# Reading mutations in a minibinder for a TIGR02646 family protein

The target is a TIGR02646 family protein from Betaproteobacteria, possibly a single domain of it.

Target sequence: MIKLNKLTVPPEIAEKIRQRQQHYNELDAKGEQIPDSLASAYKAPEVKELLRCETAEKCAYCESKISHVDYGDVEHLLPKSKFPQLRYSYENLTYTCSVCNTKKGDFFDAQTPLLNPYKDKPEDHLMAVGSMIFFIPGSDRGLVTQKRLALNRSNLVERRGERLESVATLIDQIARTKTSAIREVLLHELKEECEASEEYAFVVRTYVEAVLPWIN

Starting binder: MRLELYEENTDAFLRYIEDAFEDMFDENPESKKKLLDREADYFLFFFPELKGNKAFKELVERLRKRL

Computed backbone of the complex, before any changes:
């Protein structure tokens, strides 16, 4: 999980969102059944595309590249079952893999809510040790997030470790290179591996930061 | 850094490590020994004070026997 930023919604999309929320609120206040087409309208293709851009096609929670392994899903940061007034709110939507979505379910705890990658600094609550994600001691929100989302499920630990092995190969190459110009190119490539658009950037950044003092 | 909170409480630190490793013990049995051994090596890299720690070695060996 890394820090994310919300995109500005185009006015035509923002107006559709407002109309969907207003229509939902009117039907709900009357006790009327919500049509399936309205109930799922928060997943509209134009909304989903904006959310995919925000996450660089990664799951907002586990950072897996969704286009390669799963269909991505539009997810509520605060669950729609408990926050119906936020059902269509763009600020309450993100892009996730099916596993993180299923693990999260409709979970909400007012005392210890899950981390929100758009509002919280994940590095204040979570830390990486190699390919595993740990909660920072004393962070109840880090604990709940790590456990509820199963961020150390074996498939994630395996994939994050494969990513780190690839990065470790580049680090070894830098350590063996004595030519200044070549070393600068390789150090630039190493910085690119830490970009928010790269898979599992949280564990990669932690690993690179720990190793850089030994290779400079 | 953040792990300085555990410097004075080795037992709490080992429980914290064990709890996280148990999350890897899902219904998918393949490659778990490799994952355990690799992650134990990362712990020794990030926490060199665990090198030669008997309680950490015993923890890793206990987890290996469950696989």
């Amino acid at each position: 999980m890394i820090k994310l930023n919300k995109l500005t919604v185009p006015p035509e999309i923002a107006e559709k969102i407002r109309q969907r929320q207003q229509h939902y609120n009117e039907l709900d206040a009357k006790g009327e059944q919500i049509p399936d087409s309205l109930a799922s309208a928060y997943k509209a293709p134009e909304v989903k595309e904006l959310l995919r851009c925000e996450t660089a096609e990664k799951c907002a929670y586990c950072e897996s590249k969704i286009s390669h392994v799963d269909y991505g899903d539009v997810e509520h940061l605060l669950p729609k079952s408990k926050f119906p007034q936020l059902r269509y709110s763009y600020e309450n939507l993100t892009y996730t893999c099916s596993v993180c979505n299923t693990k999260k379910g409709d979970f909400f705890d007012a005392q210890t809510p899950l981390l929100n990658p758009y509002k919280d600094k994940p590095e204040d609550h979570l830390m990486a040790v190699g390919s595993m994600i740990f909660f920072i001691p004393g962070s109840d929100r880090g604990l709940v997030t790590q456990k509820r989302l199963a961020l150390n499920r074996s498939n994630l630990v395996e994939r994050r470790g494969e990513r780190l092995e690839s990065v470790a190969t580049l680090i070894d190459q830098i350590a063996r290179t004595k030519t200044s110009a070549i070393r600068e190119v390789l150090l630039h490539e190493l910085k690119e591996e830490c970009e928010a658009s790269e898979e599992y950037a949280f564990v990669v950044r932690t690993y690179v930061e720990a190793v850089l003092p030994w290779i400079n | 850094m953040r792990l300085e909170l555990y410097e004075e409480n080795t037992d709490a630190f080992l429980r914290y490590i064990e709890d996280a490793f148990e999350d890897m013990f899902d219904e998918n049995p393949e490659s778990k020994k490799k994952l355990l051994d690799r992650e134990a090596d990362y712990f020794l890299f990030f926490f060199p004070e665990l090198k030669g720690n008997k309680a950490f070695k015993e923890l890793v060996e206990r987890l290996r026997k469950r696989l």

All structures and changes in binding described here are computed predictions, with no measurement behind them.

The 67-residue binder sits on the target mainly through two helices. In the first, Tyr16, Ala20 and Phe21 cover target strand residues including Met132 and Phe134, while Asp19 and Asp23 pair with target Lys147. In the second, Tyr42, Phe45 and Phe46 meet the target helix bearing Tyr207 and Ala210.

Residues numbered above 100 are always the target's, and the others are the binder's. Each mutant is built on and compared with the reference, the best design so far.

## E39V

Problem: What happens when valine replaces Glu39 in the second helix?

Solution: The mutant ranks worse. Glu39 hydrogen-bonds to target Ser131, including its backbone, and touches Met132. Valine keeps only the Met132 contact, so it may give up polar bonds without offering a better fit.

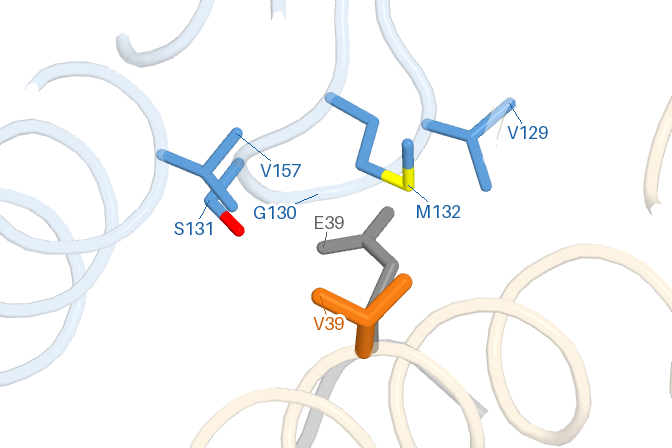
E39V near target Ser131 and Met132, with the old side chain gray, the new one orange and target residues blue. Here and below, any dashes link polar atoms that lie close in one sampled model; the description keeps to bonds found in a majority of the models.

## N28T

Problem: How does threonine fare in place of Asn28, in the loop between the helices?

Solution: The modelled interface deteriorates. Neither residue makes lasting contact with the target, so the contacts offer no explanation.

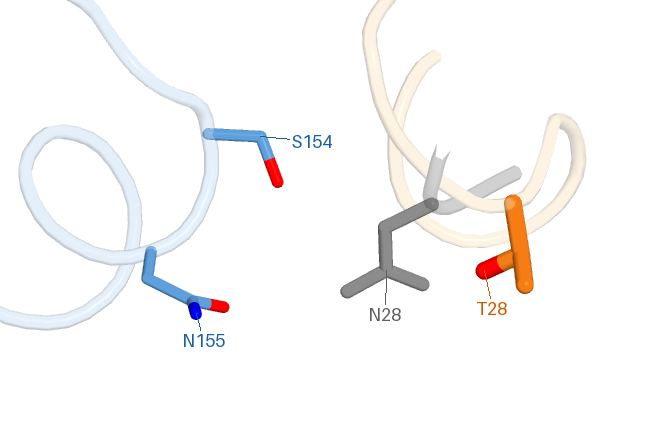
N28T with target Ser154 and Asn155.

## Y16H

Problem: What follows from changing Tyr16, in the first helix, to histidine?

Solution: The ranking holds about level. Tyrosine lies against target Met127, Phe134 and Phe135 and hydrogen-bonds to the Phe135 backbone. The smaller ring retains only its packing with Phe135, a loss that is apparently tolerated.

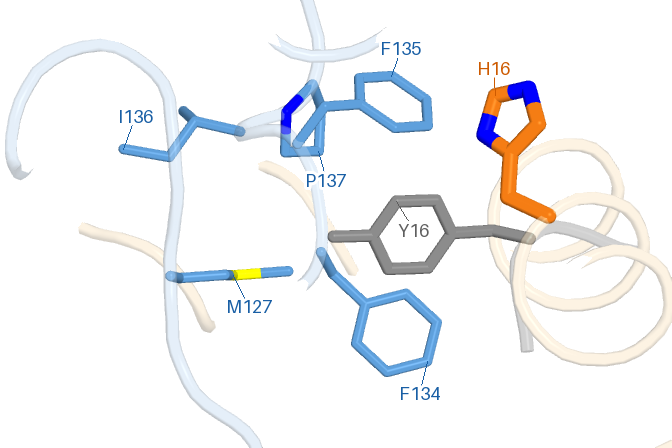
Y16H with target Met127, Phe134 and Phe135.

## D23Q and F46E

Problem: What is the effect of pairing D23Q in the first helix with F46E in the second?

Solution: This mutant is expected to be a weaker binder. Gln23 trades the Lys147 salt bridge for hydrogen bonds to target Gln146, Leu151 and Asn152. Phe46 rests among Val129, Thr206, Tyr207 and Ala210, whereas glutamate only grazes Val129 and Ala210. A charge plausibly suits this largely nonpolar patch poorly, but either mutation could be responsible.

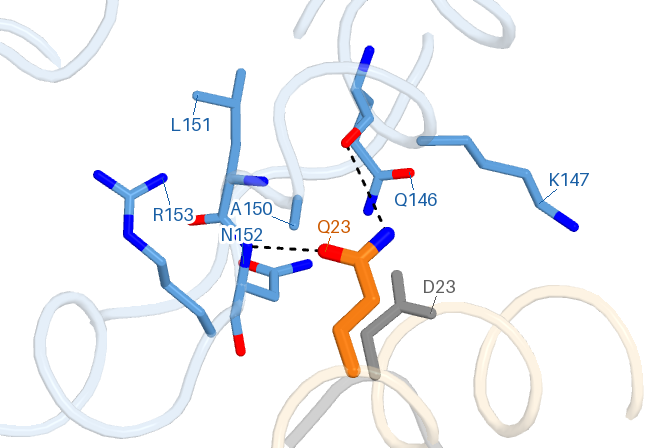
D23Q with target Gln146, Lys147, Leu151 and Asn152.

## R38Y

Problem: How does the design respond to tyrosine at Arg38, in the second helix?

Solution: It ranks worse. Arginine forms a salt bridge with target Glu165, hydrogen-bonds to the Val157 backbone and lies over Gly161. Tyrosine merely brushes Glu165. Its rigid ring may fit poorly here, since a later mutant suggests that the lost charge is not the whole explanation.

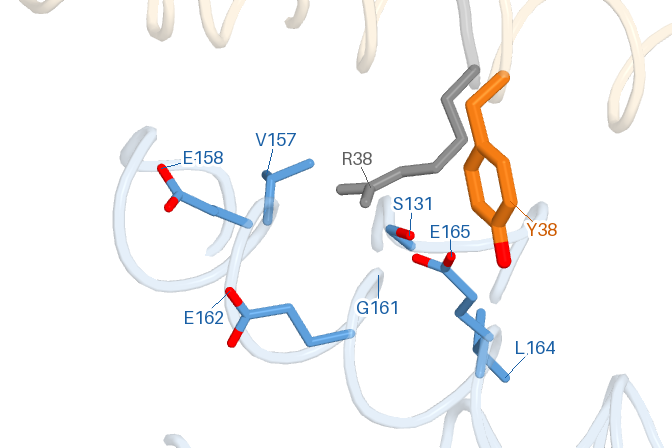
R38Y with target Val157, Gly161 and Glu165.

## Y16E and D19E

Problem: What do glutamates at both 16 and 19 do to the first helix's contacts and the ranking?

Solution: The ranking is essentially unchanged. Glu16 still touches target Phe134 and Phe135 but loses Met127 and the backbone hydrogen bond. Both glutamates pair with Lys147, while Asp23 lets go of it. Binder Tyr6 picks up Met127 and the Phe135 backbone bond, which may compensate.

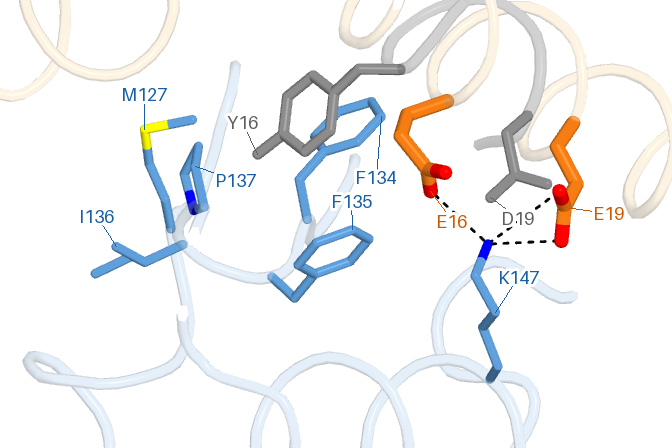
Y16E and D19E with target Phe134, Phe135 and Lys147.

## N28I

Problem: How does isoleucine compare with asparagine at loop position 28?

Solution: The mutant ranks worse. Isoleucine gains just a glancing contact with target Ser154. Both it and threonine branch close to the backbone, which might disturb the loop, though the contacts cannot confirm that.

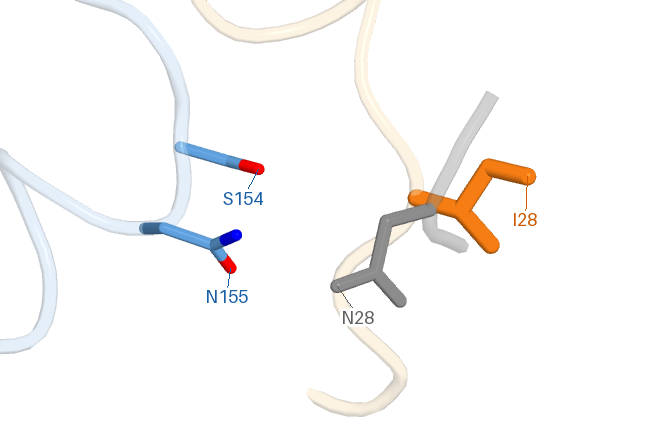
N28I with target Ser154 and Asn155.

## Y6F

Problem: What comes of removing the hydroxyl from Tyr6, in the binder's N-terminal loop?

Solution: The modelled interface improves, and Y6F enters the reference. Both rings lie against target Pro137. Elsewhere, Glu39 gains contact with Gly130 and Arg2 leaves Ile136. A fully nonpolar ring may suit the proline better, but these small shifts do not settle the cause.

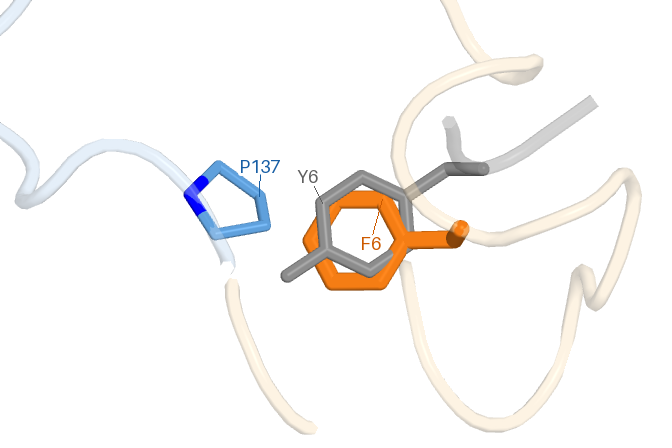
Y6F with target Pro137.

## R2K and Y16E

Problem: With Phe6 in place, how do R2K in the N-terminal loop and Y16E fare together?

Solution: Weaker binding is predicted. Neither arginine nor lysine at position 2 holds onto the target. Glu16 keeps its packing with Phe135 but loses Met127, Phe134 and the backbone bond. It pairs with Lys147 as Asp23 disengages, so it appears to replace a salt bridge instead of adding one. The mutations' separate effects are unresolved here.

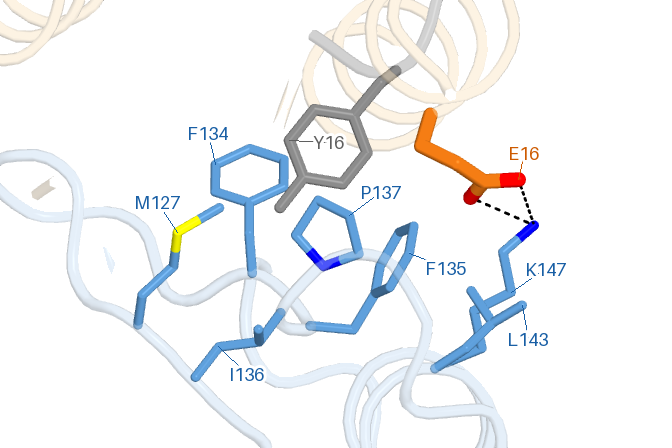
Y16E with target Met127, Phe134, Phe135 and Lys147.

## E39A and F43V

Problem: What happens when two second-helix residues shrink, through E39A and F43V?

Solution: The mutant is expected to be a stronger binder, and both mutations join Y6F in the reference. Ala39 gives up target Gly130 and Ser131, keeping Met132. Val43 leaves Phe134 and only skims Val129.

Elsewhere, Tyr42 gains Ser131, Phe45 gains Tyr207, and Asn28 hydrogen-bonds to Ser154. Smaller side chains may let the binder settle more snugly, although neither mutation can be credited alone. Evidently the Ser131 hydrogen bonds, also lost in E39V, are dispensable in this combination.

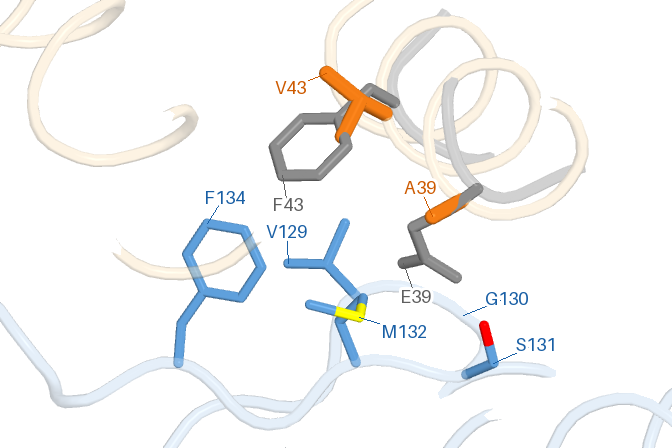
E39A and F43V with target Val129, Ser131, Met132 and Phe134.

## Y16E

Problem: What does Y16E do by itself on this reference?

Solution: The modelled interface deteriorates. Glutamate preserves the contacts with target Phe134 and Phe135, including the backbone bond, but loses Pro137, which Tyr16 now reaches. Asp19 and Asp23 also shed some contact with Lys147. Without D19E alongside it, a carboxylate seems a poor substitute for a ring on this nonpolar surface.

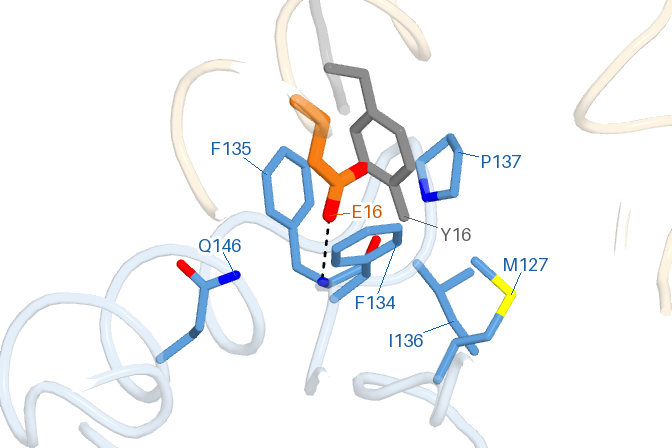
Y16E with target Phe134, Phe135 and Pro137.

## Y16M and L35D

Problem: How does Y16M perform when combined with L35D in the second helix?

Solution: The pair ranks worse. Met16 touches target Met127, Phe134 and Phe135 but lacks tyrosine's backbone bond and Pro137 contact. Leu35 rests against Ser154 and Glu158, whereas aspartate loses Ser154 and brings a negative charge next to Glu158. Repulsion is a plausible cost, though it cannot be separated from the change at 16.

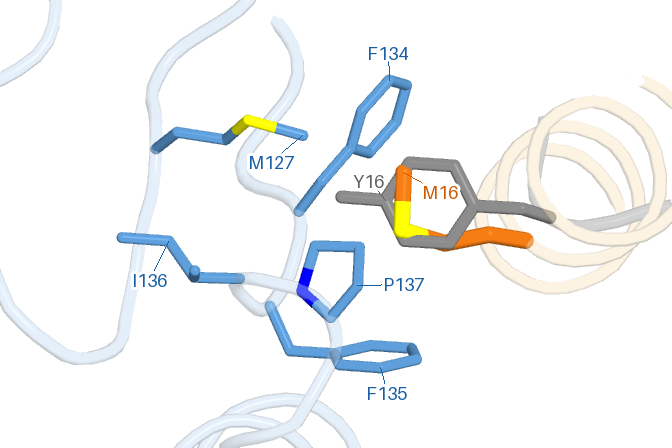
Y16M with target Met127, Phe134 and Phe135.

## F21V

Problem: What results from swapping Phe21, in the first helix, for valine?

Solution: The mutant is predicted to bind more weakly. Both side chains touch target Met132, so no partner is lost. Valine may cover the methionine less fully or support the helix less well.

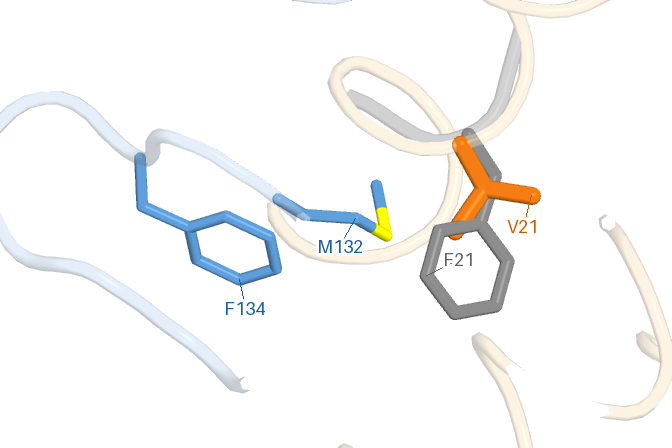
F21V with target Met132 and Phe134.

## R2K and Y16E with Ala39 and Val43

Problem: How do R2K and Y16E fare on the reference carrying Ala39 and Val43?

Solution: They rank worse. Position 2 stays clear of the target. Glu16 retains Phe134 and Phe135, but both it and binder Leu5 lose Pro137. Because Y16E alone also ranks worse on this reference, R2K is not needed to explain the result.

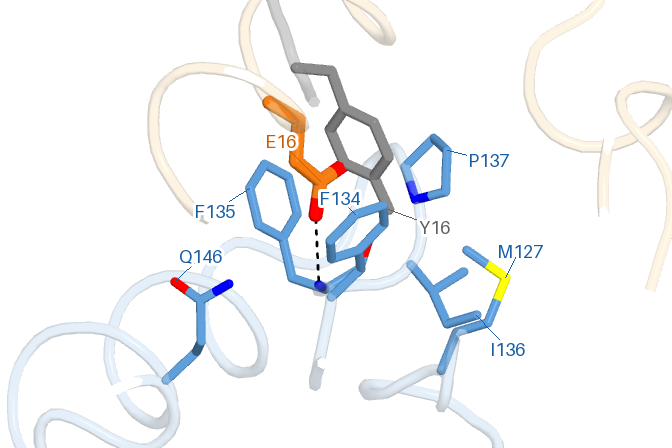
Y16E with target Phe134, Phe135 and Pro137.

## R38E and F46Y

Problem: What is the outcome of combining R38E and F46Y in the second helix?

Solution: Predicted binding stays about the same, so the reference stands. Glu38 loses target Gly161 and replaces the Glu165 salt bridge with two neighboring negative charges. Tyr46 keeps Val129, Thr206 and Ala210 but loses Tyr207. The contacts do not explain the tie: either the bridge matters little or F46Y offsets its loss.

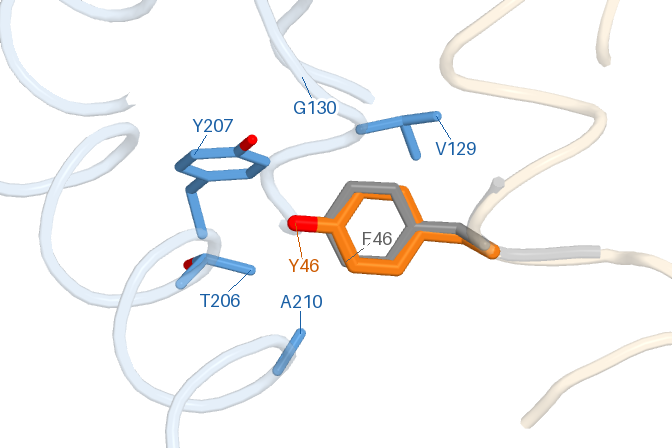
F46Y with target Val129, Thr206, Tyr207 and Ala210.

## What the target wants from a binder

The best design carries Y6F, E39A and F43V. It ranks far better than the start, and its interface is predicted with confidence.

Final binder: MRLELFEENTDAFLRYIEDAFEDMFDENPESKKKLLDRAADYVLFFFPELKGNKAFKELVERLRKRL

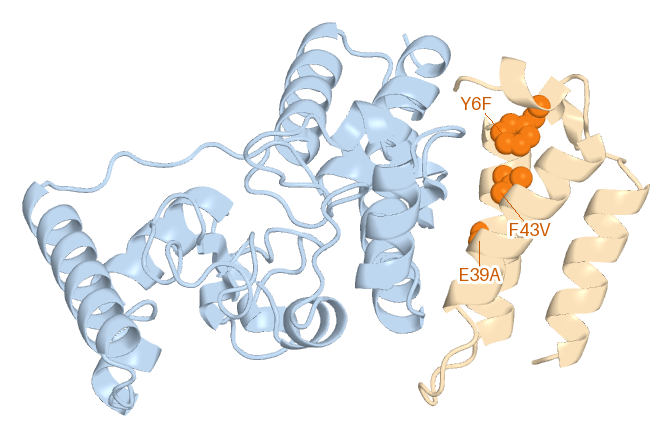
The final complex, with the target pale blue, the binder pale orange and side chains that differ from the start as orange spheres.

The predictions favor aromatic coverage of the target's nonpolar surface: Phe6 against Pro137, Phe21 against Met132, and a ring at 16 by Phe134 and Phe135, where histidine also serves in the starting design. Tyr42, Phe45 and Phe46 carry the interface around Tyr207 and Ala210, although 42 and 45 are never varied. Small side chains at 39 and 43 are favored as a pair.

Among polar residues, the best design keeps Asp19 and Asp23 at Lys147, Asn28 at Ser154, and Arg38 at Glu165, though that last salt bridge may be dispensable.

The predictions argue against threonine or isoleucine at 28, valine at 21, tyrosine at 38, and lone changes to valine at 39 or glutamate at 16. With less certainty, because the evidence comes from double mutants, they also discourage acidic residues at 35, beside Glu158, and at 46, on the largely nonpolar patch.